The target is a surface antigen domain-containing protein from Pseudomonadota.

Target sequence: MRAVEFATIAAIVMVSIAPSAYSQALGFMDYSPIAYYTTEDNRIADEAGLDALDNYADMTVRKWSNPATGASGTITPLETYSNEAGHTCRKARAIDRTTSPPLQGQFTFHLCKDPEKGWQFVKKK

Starting nanobody binder, numbered sequentially along the chain: QVQLVESGGGLVQAEGSLRLSCLVSGDISRTLIMGWYRQAPGKQREFVARIAFDGEINYADSVRGRFTISKDNSKKTLYLQMGSLQPEDTAVYYCRLQTFGSYWGQGTQVTVSS

All structures and binding effects described here were computed, and none was measured.

Step 1 introduced F100Y in the binder's CDR3, and the predicted effect was strongly negative. Phe100 had rested against target Asp46, Gly49, Leu53 and Ile75, with a backbone hydrogen bond to Asp46. The tyrosine variant could not be placed reliably on the target. This largely nonpolar site probably offered little room or hydrogen bonding for the added hydroxyl. The starting design remained the parent.

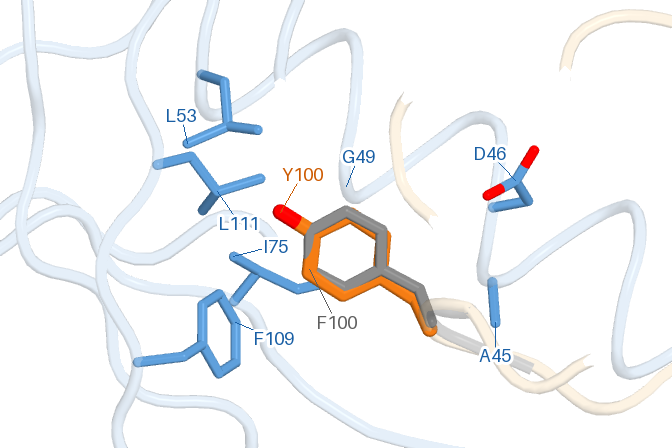
F100Y near target Asp46, Gly49, Leu53 and Ile75, with the old side chain in gray, the new one in orange and target residues in blue. Dashes in these pictures mark polar contacts in a single prediction; the text counts only contacts that most of the models share.

Step 2 combined L32I in CDR1 with G101R in CDR3, and predicted affinity fell sharply. Leu32 had contacted target Leu26, Met29 and Phe121, while the Gly101 backbone hydrogen-bonded to target Asp46. No dependable complex emerged, and the pair was dropped. Either the altered branching at position 32 or the bulk added at 101 could have been responsible.

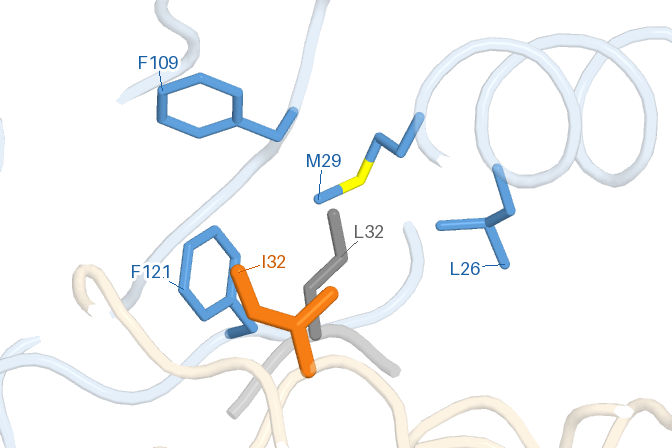
L32I beside target Leu26, Met29, Phe109 and Phe121.

In step 3, the CDR3 mutation Y103L underperformed the parent in silico. Tyr103 had lain against target Asn42 and hydrogen-bonded to Asp46, whereas leucine, which has no polar group, only grazed Asn42. Binder Ser29 gained a hydrogen bond to target Gln120, but binder Phe47 and Phe100 lost contact with target Asp30 and Ile75, respectively. Tyrosine was kept.

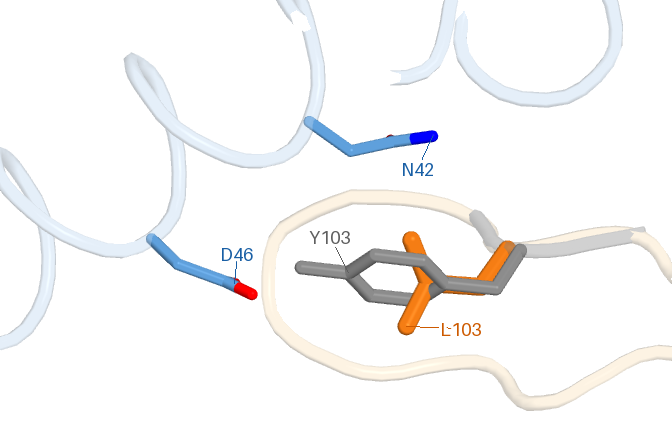
Y103L near target Asn42 and Asp46.

Step 4 tested R30V in CDR1, and this variant was predicted to bind much more tightly. Arg30 had touched target Leu50 and Trp119 without forming a salt bridge. Valine instead nestled against Leu111, Trp119 and Phe121 on the target's strands, a hydrophobic patch that plausibly suits a compact nonpolar side chain better than a long charged one. The neighboring binder residue, Ser29, gained a hydrogen bond to target Asp46 and contacts with Asp46 and Leu50, although framework Phe47 lost its contact with target Asp30. The R30V design became the parent.

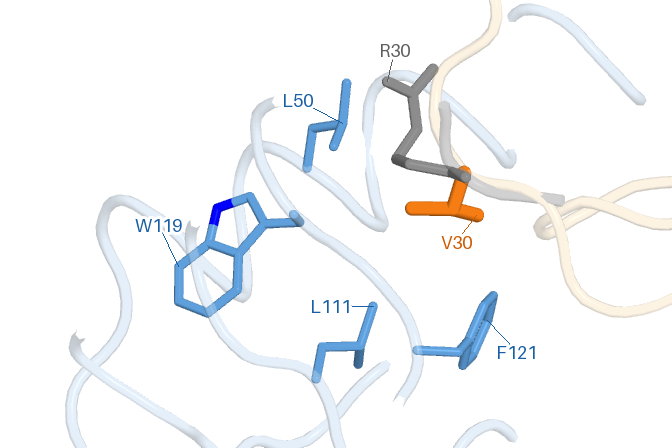
R30V among target Leu50, Leu111, Trp119 and Phe121.

Step 5 paired L32V with G101Y, for a strongly negative predicted effect. In the new parent, Leu32 contacted target Phe121, and Gly101 lightly brushed target Ile34, Tyr37, Asn42 and Asp46. The variant's position on the target was uncertain, and it was discarded. A ring may not fit where glycine lay so close to the target, but shortening Leu32 could also have contributed.

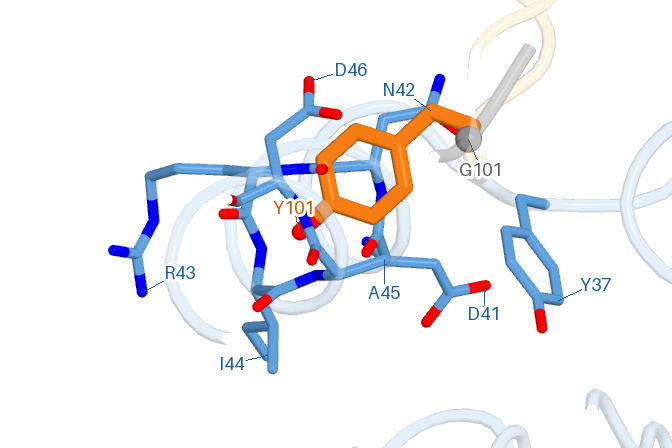
G101Y, overlaid on the parent's pose, near target Tyr37, Asn42, Ala45 and Asp46.

With R96K and G101R, both in CDR3, step 6 lowered predicted affinity steeply. Arg96 had touched target Met29, hydrogen-bonded to its backbone and formed a salt bridge with target Asp30. Lysine retains the charge but has less reach and fewer hydrogen-bond donors, while arginine at 101 again put bulk in place of glycine. Without a credible complex, the two effects could not be separated, and neither mutation was kept.

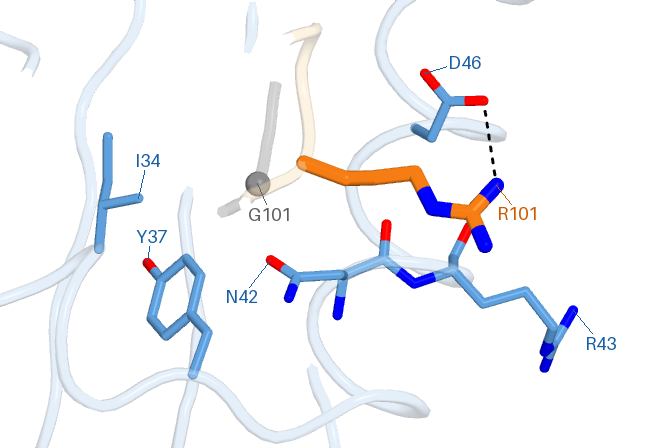
G101R near target Ile34, Tyr37, Asn42, Arg43 and Asp46.

Step 7 made the adjacent CDR3 mutations G101N and S102A, and the variant was predicted to bind far more weakly. Ser102 had rested on target Ile34 and formed a backbone hydrogen bond to Asn42. No reliable binding arrangement was found, so the parent stood. Every replacement of Gly101 up to this point had fared badly, suggesting a need for its small size or backbone flexibility, though each had come with a second mutation.

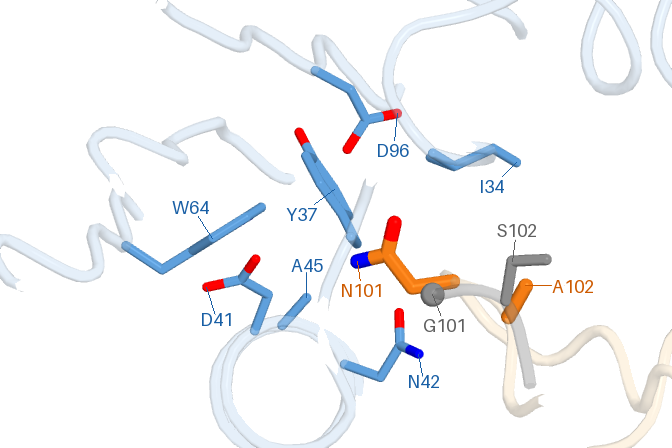
G101N and S102A near target Ile34, Tyr37, Asn42 and Ala45.

In step 8, R50Y in CDR2 together with Y103R underperformed by a wide margin in silico. Arg50 had touched target Leu26, hydrogen-bonded to its backbone and formed a salt bridge with Asp30. Tyrosine kept only packing contacts, with Leu26 and Met29. Arg103 formed a salt bridge with target Asp46 but lacked the tyrosine's contact with Asn42. The binder also moved, separating its Ser29 from target Asp46 and its Val30 from Phe121. The new salt bridge and added contacts with target Leu26 and Leu50 apparently did not offset these losses, and the pair was rejected.

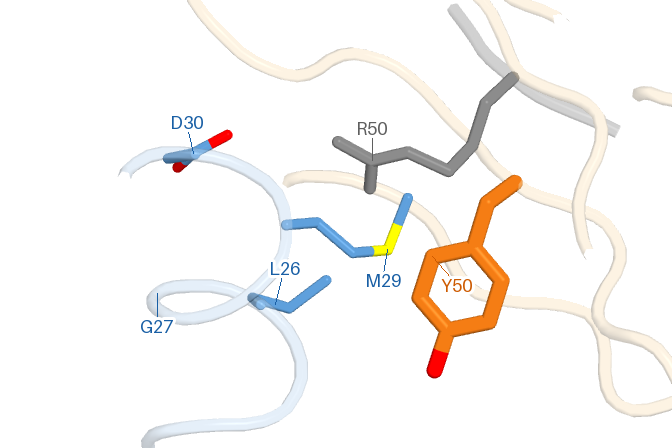
R50Y beside target Leu26, Gly27, Met29 and Asp30.

Step 9 combined Q98E and S102A in CDR3, and predicted affinity rose. Gln98 had lain against target Met29, whereas Glu98 only skimmed Ile34 as the binder settled into a different position. Ala102 preserved both the contact with target Ile34 and the backbone hydrogen bond to Asn42, neither of which requires a hydroxyl. These contacts did not explain the gain, and neither mutation could be credited alone. Both were carried into the new parent, and the tolerance of alanine here pointed to G101N as the likelier problem in step 7.

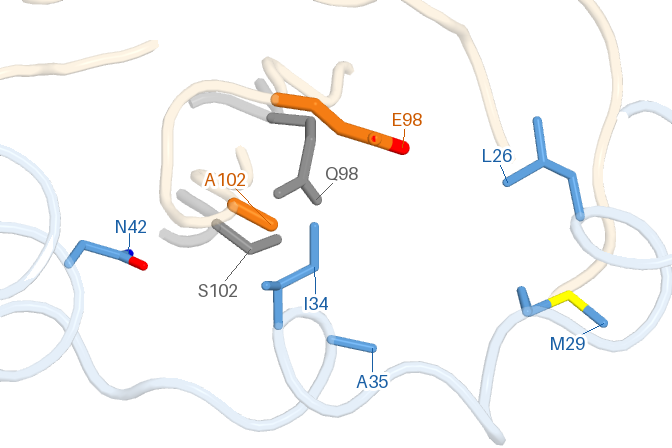
Q98E and S102A near target Met29, Ile34, Ala35 and Asn42.

The predicted effect of Y103G in step 10 was strongly negative. Glycine removed both the ring that met target Asn42 and the hydroxyl available to Asp46, and it may also have loosened the end of CDR3. The complex could no longer be modelled with confidence, and Tyr103 stayed.

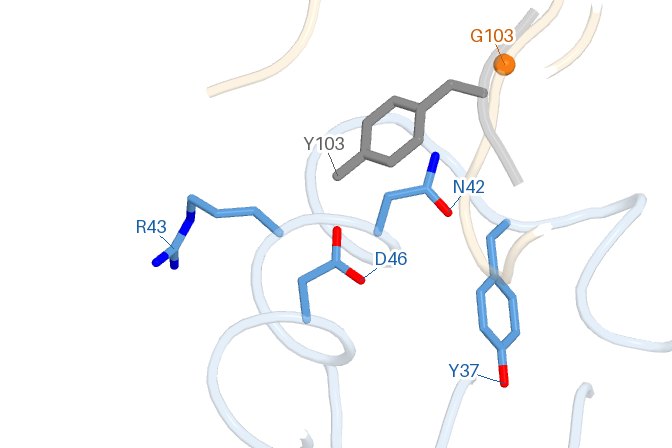
Y103G, overlaid on the parent's pose, near target Tyr37, Asn42, Arg43 and Asp46.

Step 11 enlarged a CDR3 side chain with A102I, which was predicted to bind more weakly. Isoleucine kept alanine's interactions with target Ile34 and Asn42 and additionally reached Met29. However, the binder was displaced, and its Phe100 lost contact with target Ile75. The extra bulk may have gained a local contact at the expense of the loop's overall fit, and alanine was retained.

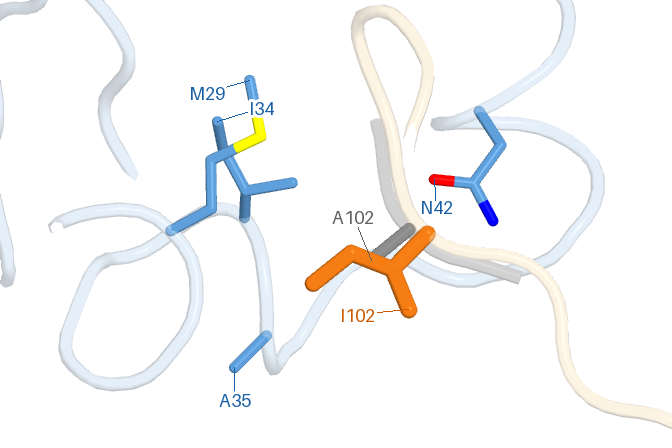
A102I among target Met29, Ile34, Ala35 and Asn42.

Step 12 joined D54E in CDR2 with F100V, and predicted affinity dropped substantially. Asp54 had contacted target Lys123, while Phe100 sat between a target helix (Ala45, Asp46, Gly49, Leu53) and strand residues Ile75 and Phe109. The variant had no well-defined placement and was set aside. Valine is probably too small to span that pocket, although a cost from the longer acid at position 54 could not be excluded.

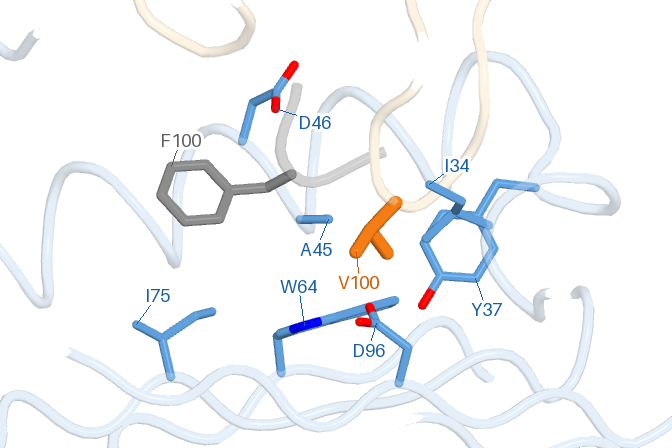
F100V, overlaid on the parent's pose, near target Ala45, Asp46 and Ile75.

In step 13, L32I on its own underperformed in silico. Leu32 in this parent touched both target Phe107 and Phe121, but isoleucine reached only Phe121. The binder's position changed, and its Phe53 in CDR2 lost contact with target Lys123. Since the two side chains are isomers, shape was the likely cause, with leucine's more distant branch better able to meet both rings. Leucine was kept.

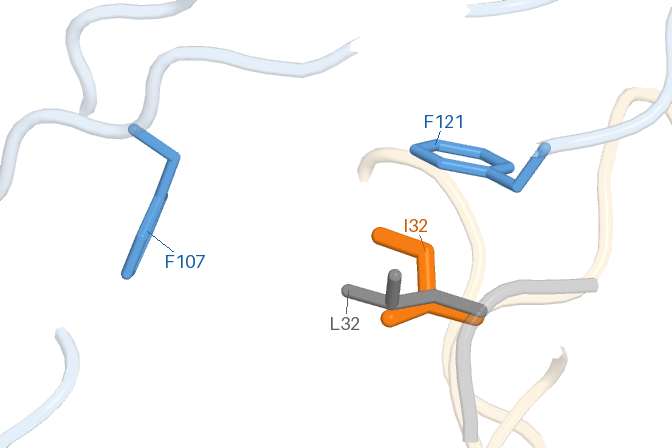
L32I beside target Phe107 and Phe121.

Step 14 restored the original CDR1 residue with V30R, and the predicted effect was large and negative. Arginine returned to target Leu50 and Trp119, giving up valine's contacts with Leu111 and Phe121. As the binder shifted, its Ser29 lost the hydrogen bond to target Asp46 and the contacts with Asp46 and Leu50. This mirrored step 4 and supported the view that valine both fits the hydrophobic patch and helps seat its neighbor. Val30 remained.

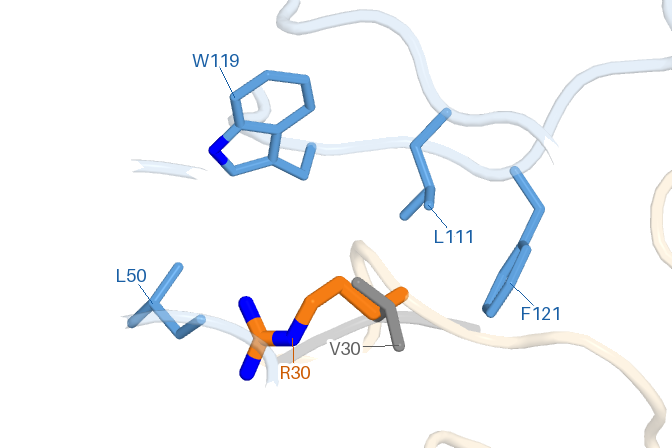
V30R among target Leu50, Leu111, Trp119 and Phe121.

Y103F, in step 15, was predicted to bind much more weakly. Phenylalanine preserves the ring that lay against target Asn42 but cannot hydrogen-bond to Asp46, and no trustworthy complex was obtained. Because only the hydroxyl had been removed, that bond appeared to be important, and the parent was unchanged.

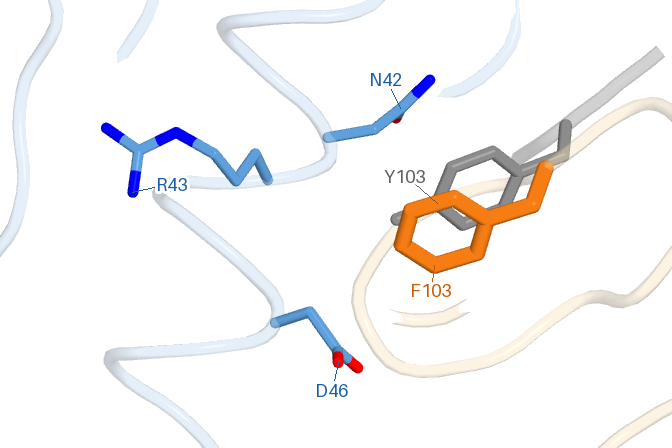
Y103F near target Asn42, Arg43 and Asp46.

Step 16 removed a CDR1 side chain with L32G, and predicted affinity fell. Glycine lost target Phe107 and barely reached Phe121. The binder repositioned, pulling its Ser29 away from target Asp46, while its Thr31 gained a hydrogen bond to target Gln120 and its Phe100 met Phe121. These new interactions may have softened the loss of leucine's hydrophobic contacts, but the mutation was not adopted.

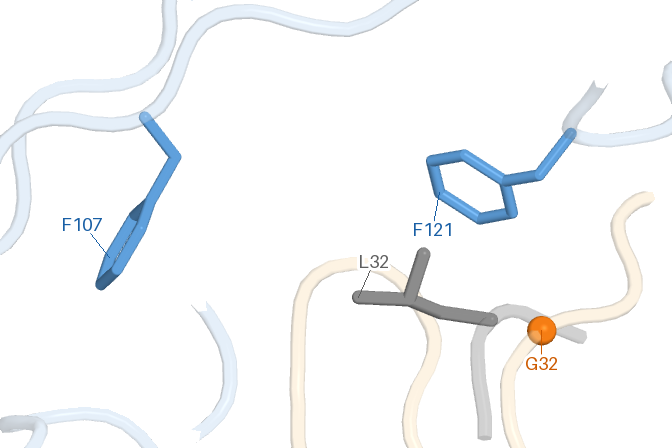
L32G beside target Phe107 and Phe121.

Step 17 applied Y103L to the current parent, which it underperformed markedly in silico. As in step 3, leucine made only glancing contact with target Asn42 and no hydrogen bond to Asp46. This time the binder moved, and its Ser29 exchanged target Asp46 and Leu50 for a backbone hydrogen bond to Gln120. Binder Phe47 and Arg50 regained a contact and a salt bridge, respectively, with target Asp30. The penalty may have been larger than before because both Tyr103 and Ser29 lost their hold on Asp46, and the mutation was discarded.

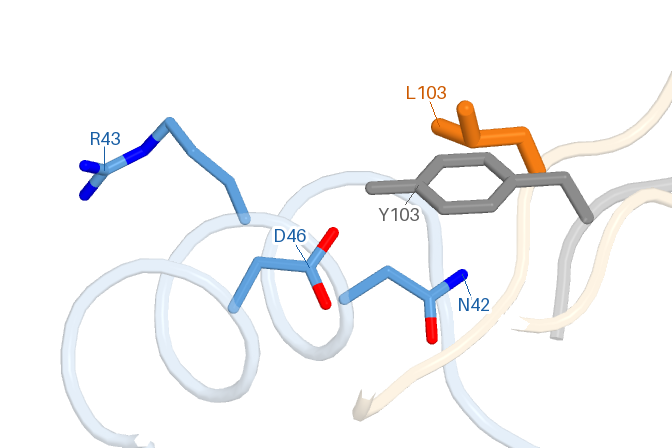
Y103L near target Asn42, Arg43 and Asp46.

The best design overall was that of step 9, carrying R30V, Q98E and S102A. It was predicted to bind far more tightly than the starting nanobody, through a confidently modelled interface.

Final sequence: QVQLVESGGGLVQAEGSLRLSCLVSGDISVTLIMGWYRQAPGKQREFVARIAFDGEINYADSVRGRFTISKDNSKKTLYLQMGSLQPEDTAVYYCRLETFGAYWGQGTQVTVSS

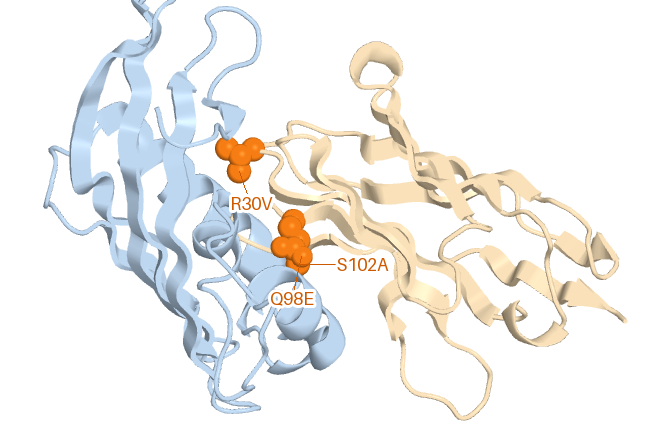
The final complex, with the target in pale blue, the binder in pale orange and side chains that differ from the start as orange spheres.

For this target, the predictions favor a binder that covers the hydrophobic strand surface and hydrogen-bonds to the helix bearing Asn42 and Asp46. In CDR1, they favor a compact nonpolar residue, valine, at position 30 against target Leu111, Trp119 and Phe121, and leucine at 32 against Phe107 and Phe121. In CDR3, they favor phenylalanine at 100 in the pocket lined by target Leu53, Ile75 and Phe109, a small residue at 102 beside Ile34, and tyrosine at 103. Target Asp46 is the polar hub, bonding to binder Ser29, Thr99, Tyr103 and the Phe100 backbone. Binder Phe53 and Asp54 add contacts around target Phe121 to Lys123, though neither was varied alone.

The predictions disfavor arginine at binder position 30, isoleucine or glycine at 32, an added hydroxyl at 100, a bulky branched residue at 102 and loss of the hydroxyl at 103. They also lean toward keeping Gly101, Arg50 and Arg96, on the weaker evidence of paired mutations.